Mutating a minibinder against a bacterial HEPN domain protein

The target is a bacterial HEPN domain-containing protein: MKKQAKAWLNSARDDLGVVEEIINRDDLTHMVAFHCQQAVEKSFKAVLEEYEQAVPRVHDLITLRHQIEKYIRLEVESDLLNQLNELYIDARYPSDFGLLPGGKPPKELAQKMHHLARKICETIEQS

The starting design is an 83-residue minibinder: QLYTGDIYVREEEFTADDLELLRRLARLIREALGDDIEIYAAKWRNLWGPPDEEGAIYINIYVFRPDEDGDLDLIARFRIRLQ

Computed backbone of the complex, before any changes:
Amino acid sequence: MKKQAKAWLNSARDDLGVVEEIINRDDLTHMVAFHCQQAVEKSFKAVLEEYEQAVPRVHDLITLRHQIEKYIRLEVESDLLNQLNELYIDARYPSDFGLLPGGKPPKELAQKMHHLARKICETIEQS
Amino acid sequence: QLYTGDIYVREEEFTADDLELLRRLARLIREALGDDIEIYAAKWRNLWGPPDEEGAIYINIYVFRPDEDGDLDLIARFRIRLQ
């Protein structure tokens, strides 16, 4: 694995480390979602770094998933991935957190996002 | 699994009616923004949000323009509620 691809995965692991420190905080579920999105995005970019000459500036998880599918097979819950992507886009600025429709994500949803992000990162590390 | 030319999709996520809608929308988007764009779509069910949006079915459309290096710049995004 290229140095740059490993750097992306190390950065993704840092985001997961933050999630693991706050996962039990009912009041920080939006920050769990934010860091899970970052971990997934960086994991996808690690794949693109490994197999392509340049990593695109794209941040959209749906577009990135499409682009990595030619290099790896990835099983992912599409509804959950889309929810994570849209939450990140909708909460682009700090003032938008806590103002999202319905407030912060439920703790159960944040835990599912954590599981999704960790599984994606692990799958890509072992590929 | 992928539709090329007009719009990139995971076809198994869409009904035939969805795909017809997407093809019509892609033509309109290209009429407005030119043919030098890439268009992606995803269909998904909203898992969380305001009570009137939980369980809503959306199609999101993402429009990118490649630059000289082939990087994709997001220039438009649409969310269409089907239900």

The site covers two helical stretches of the target, around Ile62 to Glu69 and Ser78 to Ile89, with loops around Arg57 and Pro101 to Pro106. All structures and binding outcomes here come from computer models, and none is measured. Each step is compared with the reference, the best design up to that point.

We begin with W44F in the binder's third strand, where Trp44 rests against target Asn82, Gln83 and Glu86. Is the W44F variant a stronger binder?

Prediction: No, it's a weaker binder. The model cannot place this variant reliably, so its contacts are uncertain. The smaller ring may cover too little of the helix. The starting design remains the reference.

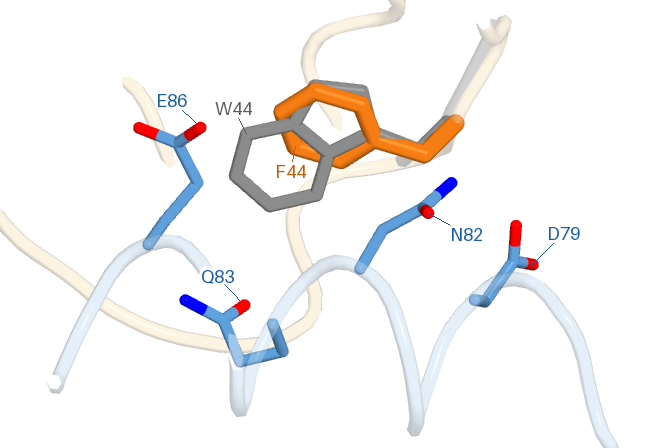
W44F beside target Asp79, Asn82, Gln83 and Glu86, with the old side chain gray, the new one orange and target residues blue. The close-ups each come from a single predicted structure, whose polar contacts are dashed; a bond that most other predictions lack is treated as absent in the text.

R10N changes a binder loop arginine that forms a salt bridge with target Glu69 and lies against the similarly charged Arg65. Is it correct to say that R10N outperforms the reference?

Prediction: Incorrect; it underperforms. Again there is no trustworthy pose. Asparagine removes the repulsion, but may be too short to replace the contacts that arginine makes.

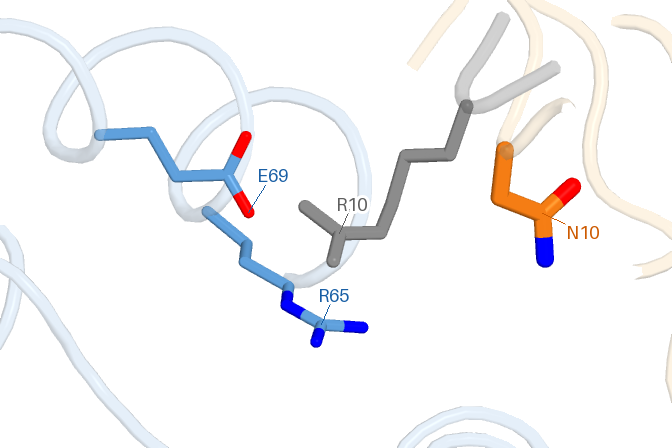
R10N, overlaid on the earlier design's pose, with target Arg65 and Glu69.

F64Y adds a hydroxyl to a fourth-strand ring that sits on target Val58 and Thr63. Would F64Y disrupt binding?

Prediction: No, it greatly enhances binding, and becomes the reference. Tyr64 keeps both contacts, while binder Asp71 gains a hydrogen bond to the backbone of target Arg57. Later models show Tyr64 hydrogen bonding to target Asp60, so the hydroxyl probably suits this partly polar patch.

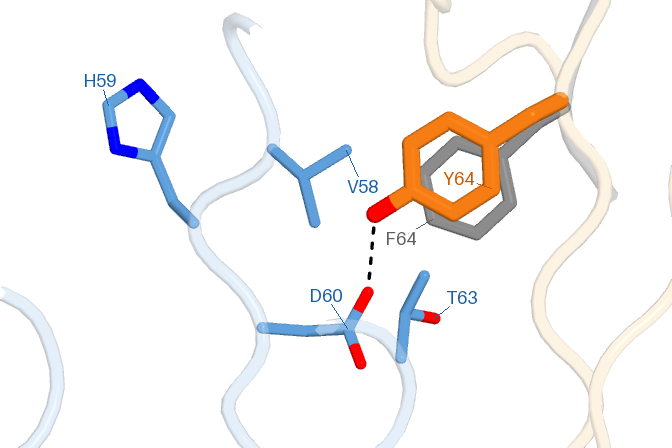
F64Y with target Val58, His59, Asp60 and Thr63.

E13Y replaces a loop glutamate that hydrogen bonds to target Ser78. Is its effect on affinity positive, negative, or null?

Prediction: Negative. Tyrosine leans against Ser78 without making the hydrogen bond. It also gives up a negative charge near target Arg65, which may add to the cost.

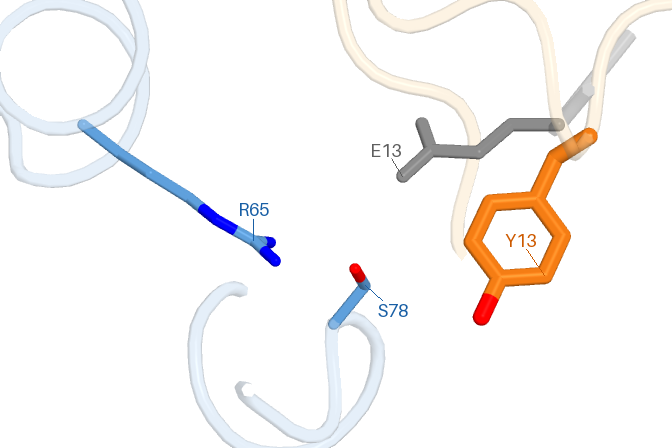
E13Y with target Arg65 and Ser78.

Y64E puts an acid in place of the ring covering target Val58 and Thr63. Does it compromise binding?

Prediction: Yes, severely. Glu64 retains Thr63 and hydrogen bonds to target Gln67, but loses Val58. A negative charge near target Asp60 is a plausible liability, and Tyr64 stays.

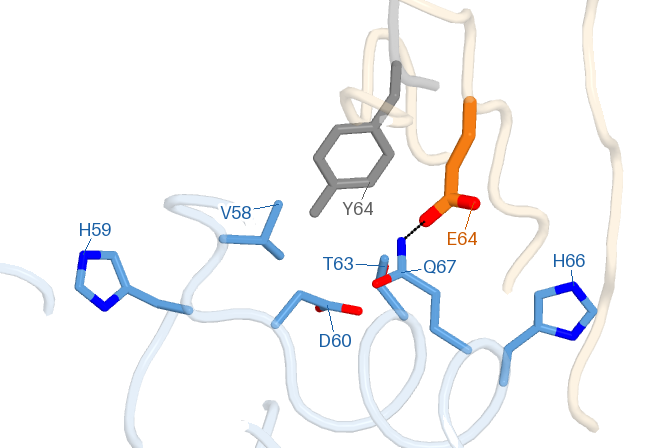
Y64E with target Val58, Asp60, Thr63 and Gln67.

R10F changes the loop arginine that now touches target Arg65 and His66 and pairs with Glu69. Does this make a stronger binder?

Prediction: Yes, stronger, and R10F is carried forward. Phe10 lies across all three residues. Taken with R10N, this suggests that covering the surface matters more than the salt bridge, and the ring does so without repelling Arg65.

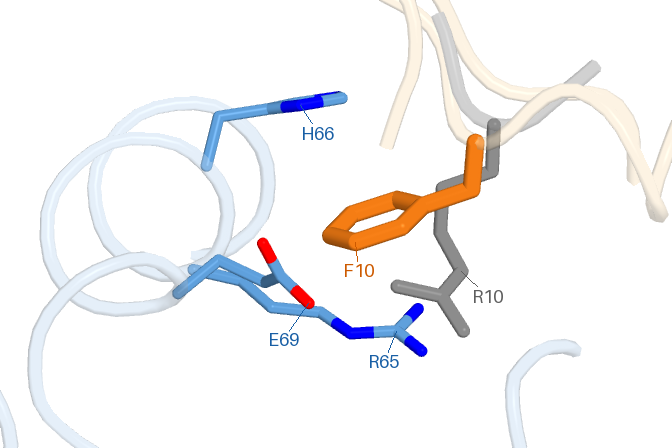
R10F with target Arg65, His66 and Glu69.

N46R lengthens a binder loop residue that hydrogen bonds to target Gln83. Does the variant outperform the reference?

Prediction: It does, and it becomes the new reference. Arg46 only grazes target Gln83 and Glu86, so its immediate contacts explain little. Its positive charge may suit this acidic stretch, and a later model does show a salt bridge to Glu86.

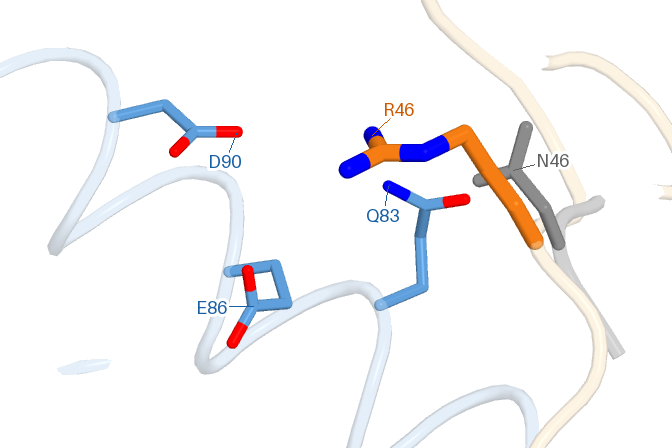
N46R with target Gln83, Glu86 and Asp90.

Y64L removes the tyrosine that contacts target Val58 and Thr63 and now hydrogen bonds to target Asp60. Would it disrupt binding?

Prediction: Yes, binding is badly disrupted. Leu64 holds on to Thr63 alone, and binder Glu13 loses its links to target Arg65 and Ser78. A purely hydrophobic side chain seems poorly matched to the polar groups around position 64.

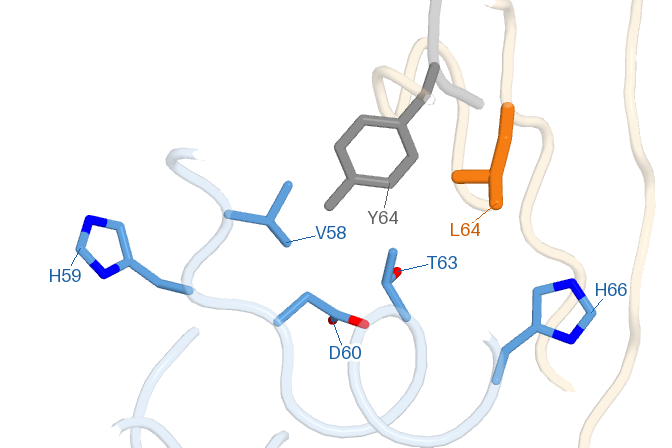
Y64L with target Val58, Asp60, Thr63 and His66.

D18E extends an aspartate in the binder's helix that has no lasting contact with the target. Is the effect positive, negative, or null?

Prediction: Null. Glutamate keeps the charge and is just as uninvolved in the interface, so the reference is unchanged.

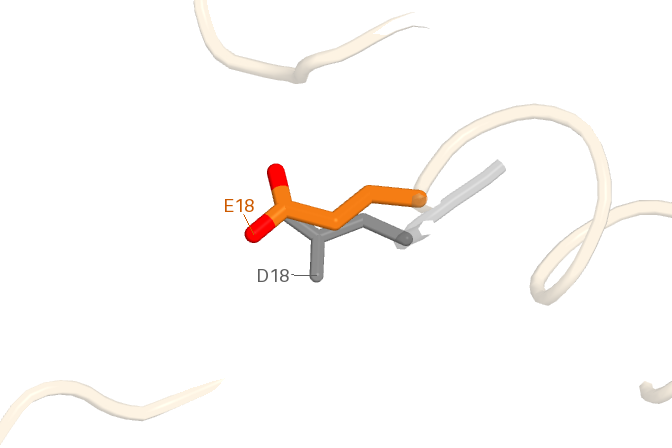
D18E, with no target residue near enough to draw.

D6G/N60D/D67S/I80V makes four mutations at once. In the binder's fourth strand, Asn60 hydrogen bonds to target Glu86 and Asp67 forms a salt bridge with target Arg57. Asp6, in a loop, and Ile80, in the fifth strand, have no steady target partners. Does the combination compromise binding?

Prediction: It doesn't; it strengthens it, and all four mutations are kept. The contacts don't explain why. Ser67 loses the salt bridge, binder Asp60 brings a like charge close to Glu86, and Gly6 and Val80 make no regular contact. Small gains appear elsewhere, including binder Tyr8 against target His66, but no single mutation can take the credit.

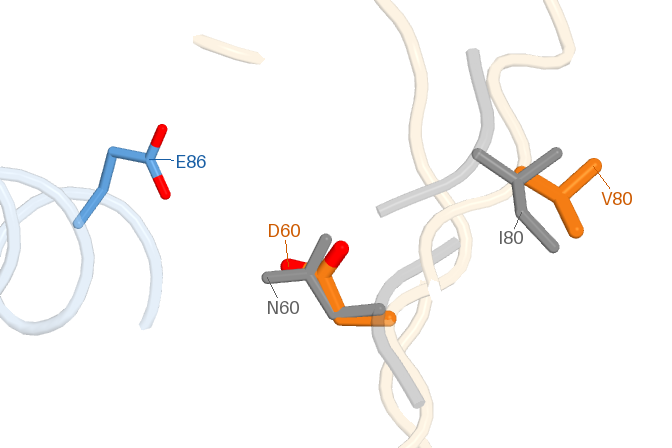
N60D and I80V with target Glu86.

Y64T puts a small hydroxyl-bearing residue where tyrosine meets target Val58, Asp60 and Thr63. Is this variant a stronger binder?

Prediction: No, it binds about as well, and Tyr64 stays. Thr64 only brushes Thr63, so a ring is apparently not essential in this design. Being polar and uncharged may be enough, although new contacts elsewhere, such as binder Glu12 pairing with target Arg65, could be compensating.

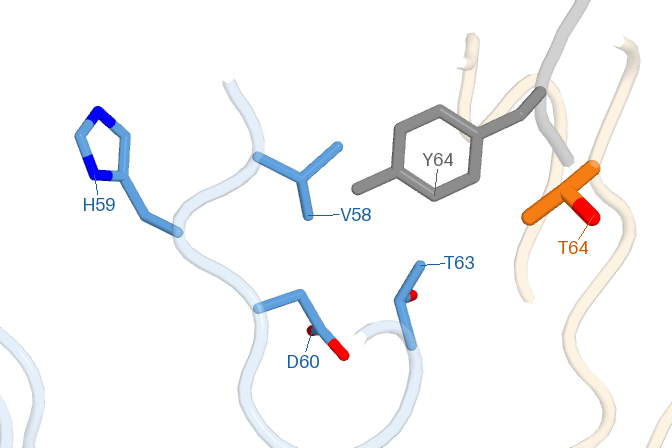
Y64T with target Val58, His59, Asp60 and Thr63.

Y64L returns on the updated reference, again replacing the tyrosine that reaches target Val58, Asp60 and Thr63. Is it correct to say that it outperforms this reference?

Prediction: Incorrect; it underperforms, though less severely than before. Leu64 again touches only Thr63. Since threonine gets by with even less contact, leucine's lack of a polar group is a likelier explanation than the lost packing alone.

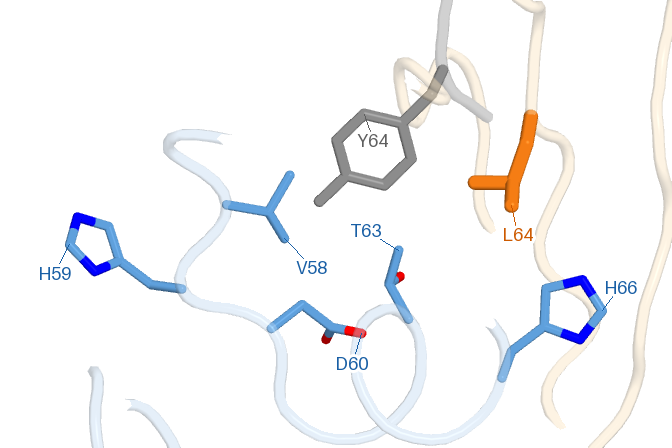
Y64L with target Val58, Asp60, Thr63 and His66.

V9A trims a second-strand valine that has only slight contact with target His66. Would it disrupt binding?

Prediction: No, binding looks undisturbed. Alanine skims His66 much as valine does, suggesting that this side chain contributes little. The reference keeps Val9.

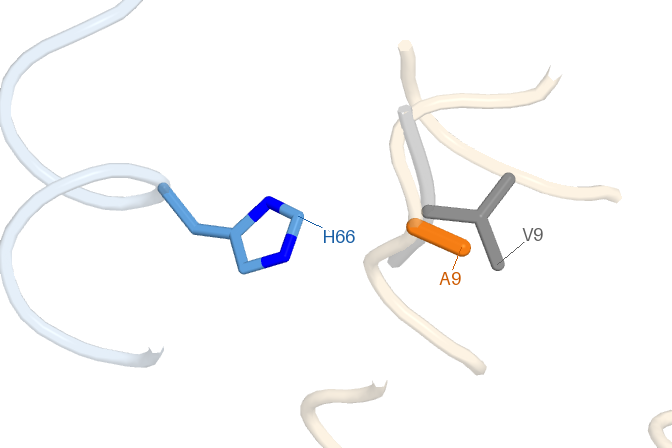
V9A with target His66.

E38D shortens a third-strand glutamate that just reaches target Gln67. Is the effect on affinity positive, negative, or null?

Prediction: Null, and the mutation is not kept. Asp38 has no steady partner, and binder Gln1 loses its contacts with target His66 and Glu69 while Tyr8 gains a backbone hydrogen bond to His66. This edge of the interface seems able to rearrange at little cost.

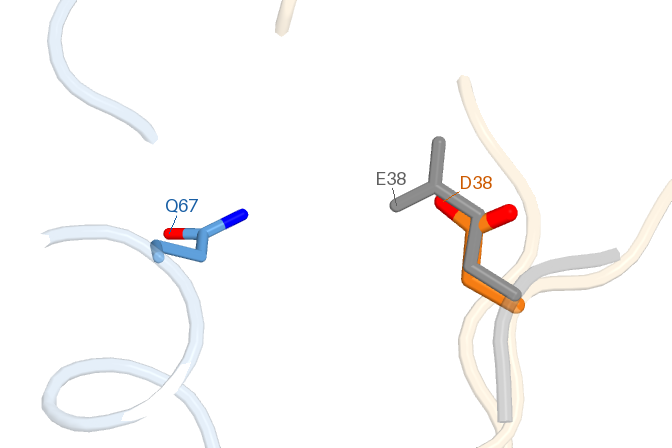
E38D with target Gln67.

Y64H offers a different ring to target Val58, Asp60 and Thr63, the partners of Tyr64. Does it compromise binding?

Prediction: No, binding is intact, with no clear gain to displace Tyr64. His64 sits on Val58 and Thr63 and hydrogen bonds to Thr63 in place of Asp60. That fits a preference for polar, largely uncharged side chains here.

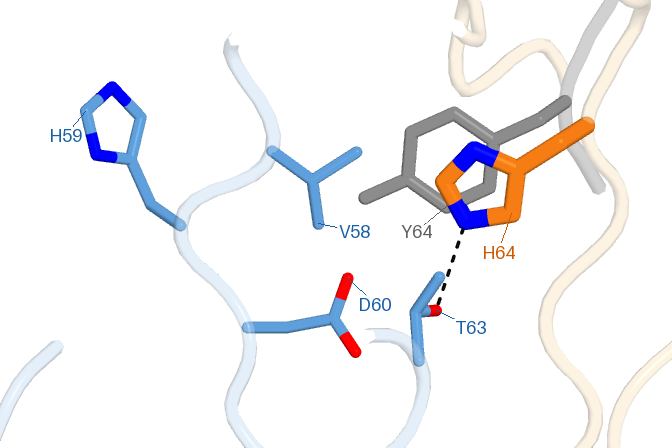
Y64H with target Val58, His59, Asp60 and Thr63.

D71W replaces a fifth-strand aspartate that holds target Arg57 through both a salt bridge and a hydrogen bond to its backbone. Is D71W a stronger binder?

Prediction: No, it's weaker. Tryptophan settles against target Pro56 and Arg57 but makes neither polar interaction. The added bulk apparently cannot repay their loss.

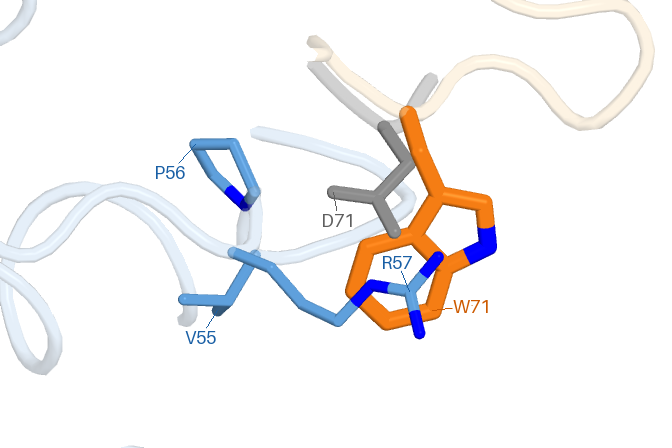
D71W with target Val55, Pro56 and Arg57.

F10P/W44F/W48L/V80I changes three aromatic residues and a valine that has no steady target contact. Binder Phe10 covers target Arg65, His66 and Glu69, and Trp44 covers Asp79, Asn82, Gln83 and Glu86. Trp48, in a binder loop, nestles among target Leu87, Leu109 and Gly102 to Pro106, with a backbone hydrogen bond to Gln83. Does this variant outperform the reference?

Prediction: No, it underperforms by a wide margin. Pro10 keeps only His66, and Phe44 only Asn82. Leu48 retains the backbone bond but packs against just Leu87 and Pro105, while Ile80 makes no lasting contact. Lost aromatic coverage is the likely cause. W44F is also unfavorable alone in the starting design, but each mutation's share here is unknown.

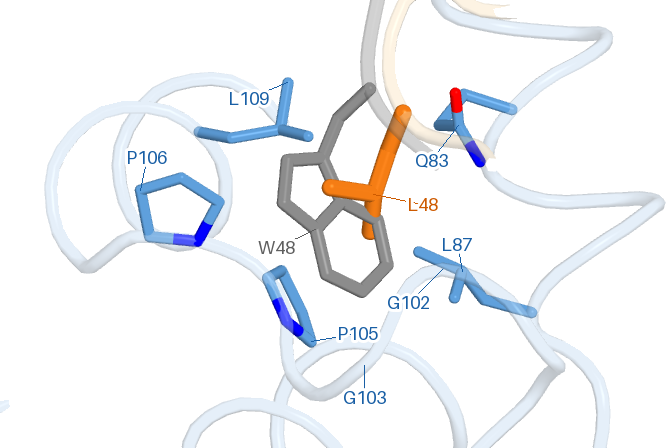
W48L with target Gln83, Leu87, Gly102, Gly103, Pro105, Pro106 and Leu109.

The best design overall carries D6G/R10F/N46R/N60D/F64Y/D67S/I80V. It is predicted to bind far better than the start, and its interface is modelled with confidence.

Its sequence is: QLYTGGIYVFEEEFTADDLELLRRLARLIREALGDDIEIYAAKWRRLWGPPDEEGAIYIDIYVYRPSEDGDLDLIARFRVRLQ

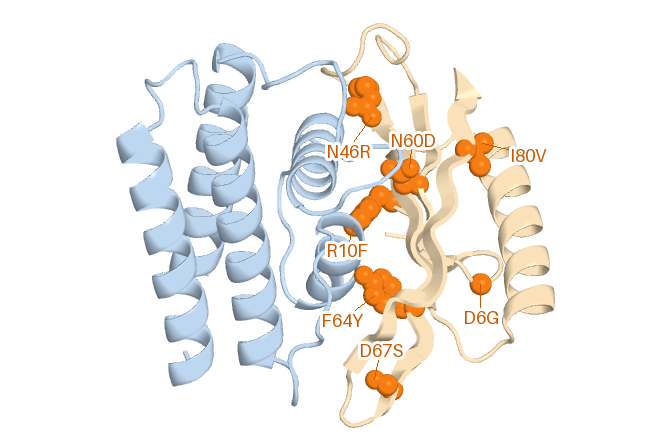
The final complex, with the target pale blue, the binder pale orange and side chains that differ from the start as orange spheres.

The predictions favor broad aromatic side chains over the target's helices: phenylalanine at binder position 10, across Arg65, His66 and Glu69, and tryptophan at 44, along Asp79 to Glu86. Trp48 makes extensive contact between target Leu87 and the loop around Pro105, although it is never mutated alone. At position 64, they favor a polar, uncharged residue, with tyrosine retained and histidine or threonine about equal to it.

They also favor complementary charges at particular spots: binder Glu13 near target Arg65 and Ser78, Asp71 against target Arg57, and Arg46 joining binder Arg77 and Arg79 around target Glu86. Conservative changes at binder positions 9, 18 and 38 make little predicted difference. The changes to avoid, on these predictions, are shrinking the aromatic residues, placing glutamate or a purely hydrophobic side chain at 64, and trading the acids at 13 and 71 for bulky rings.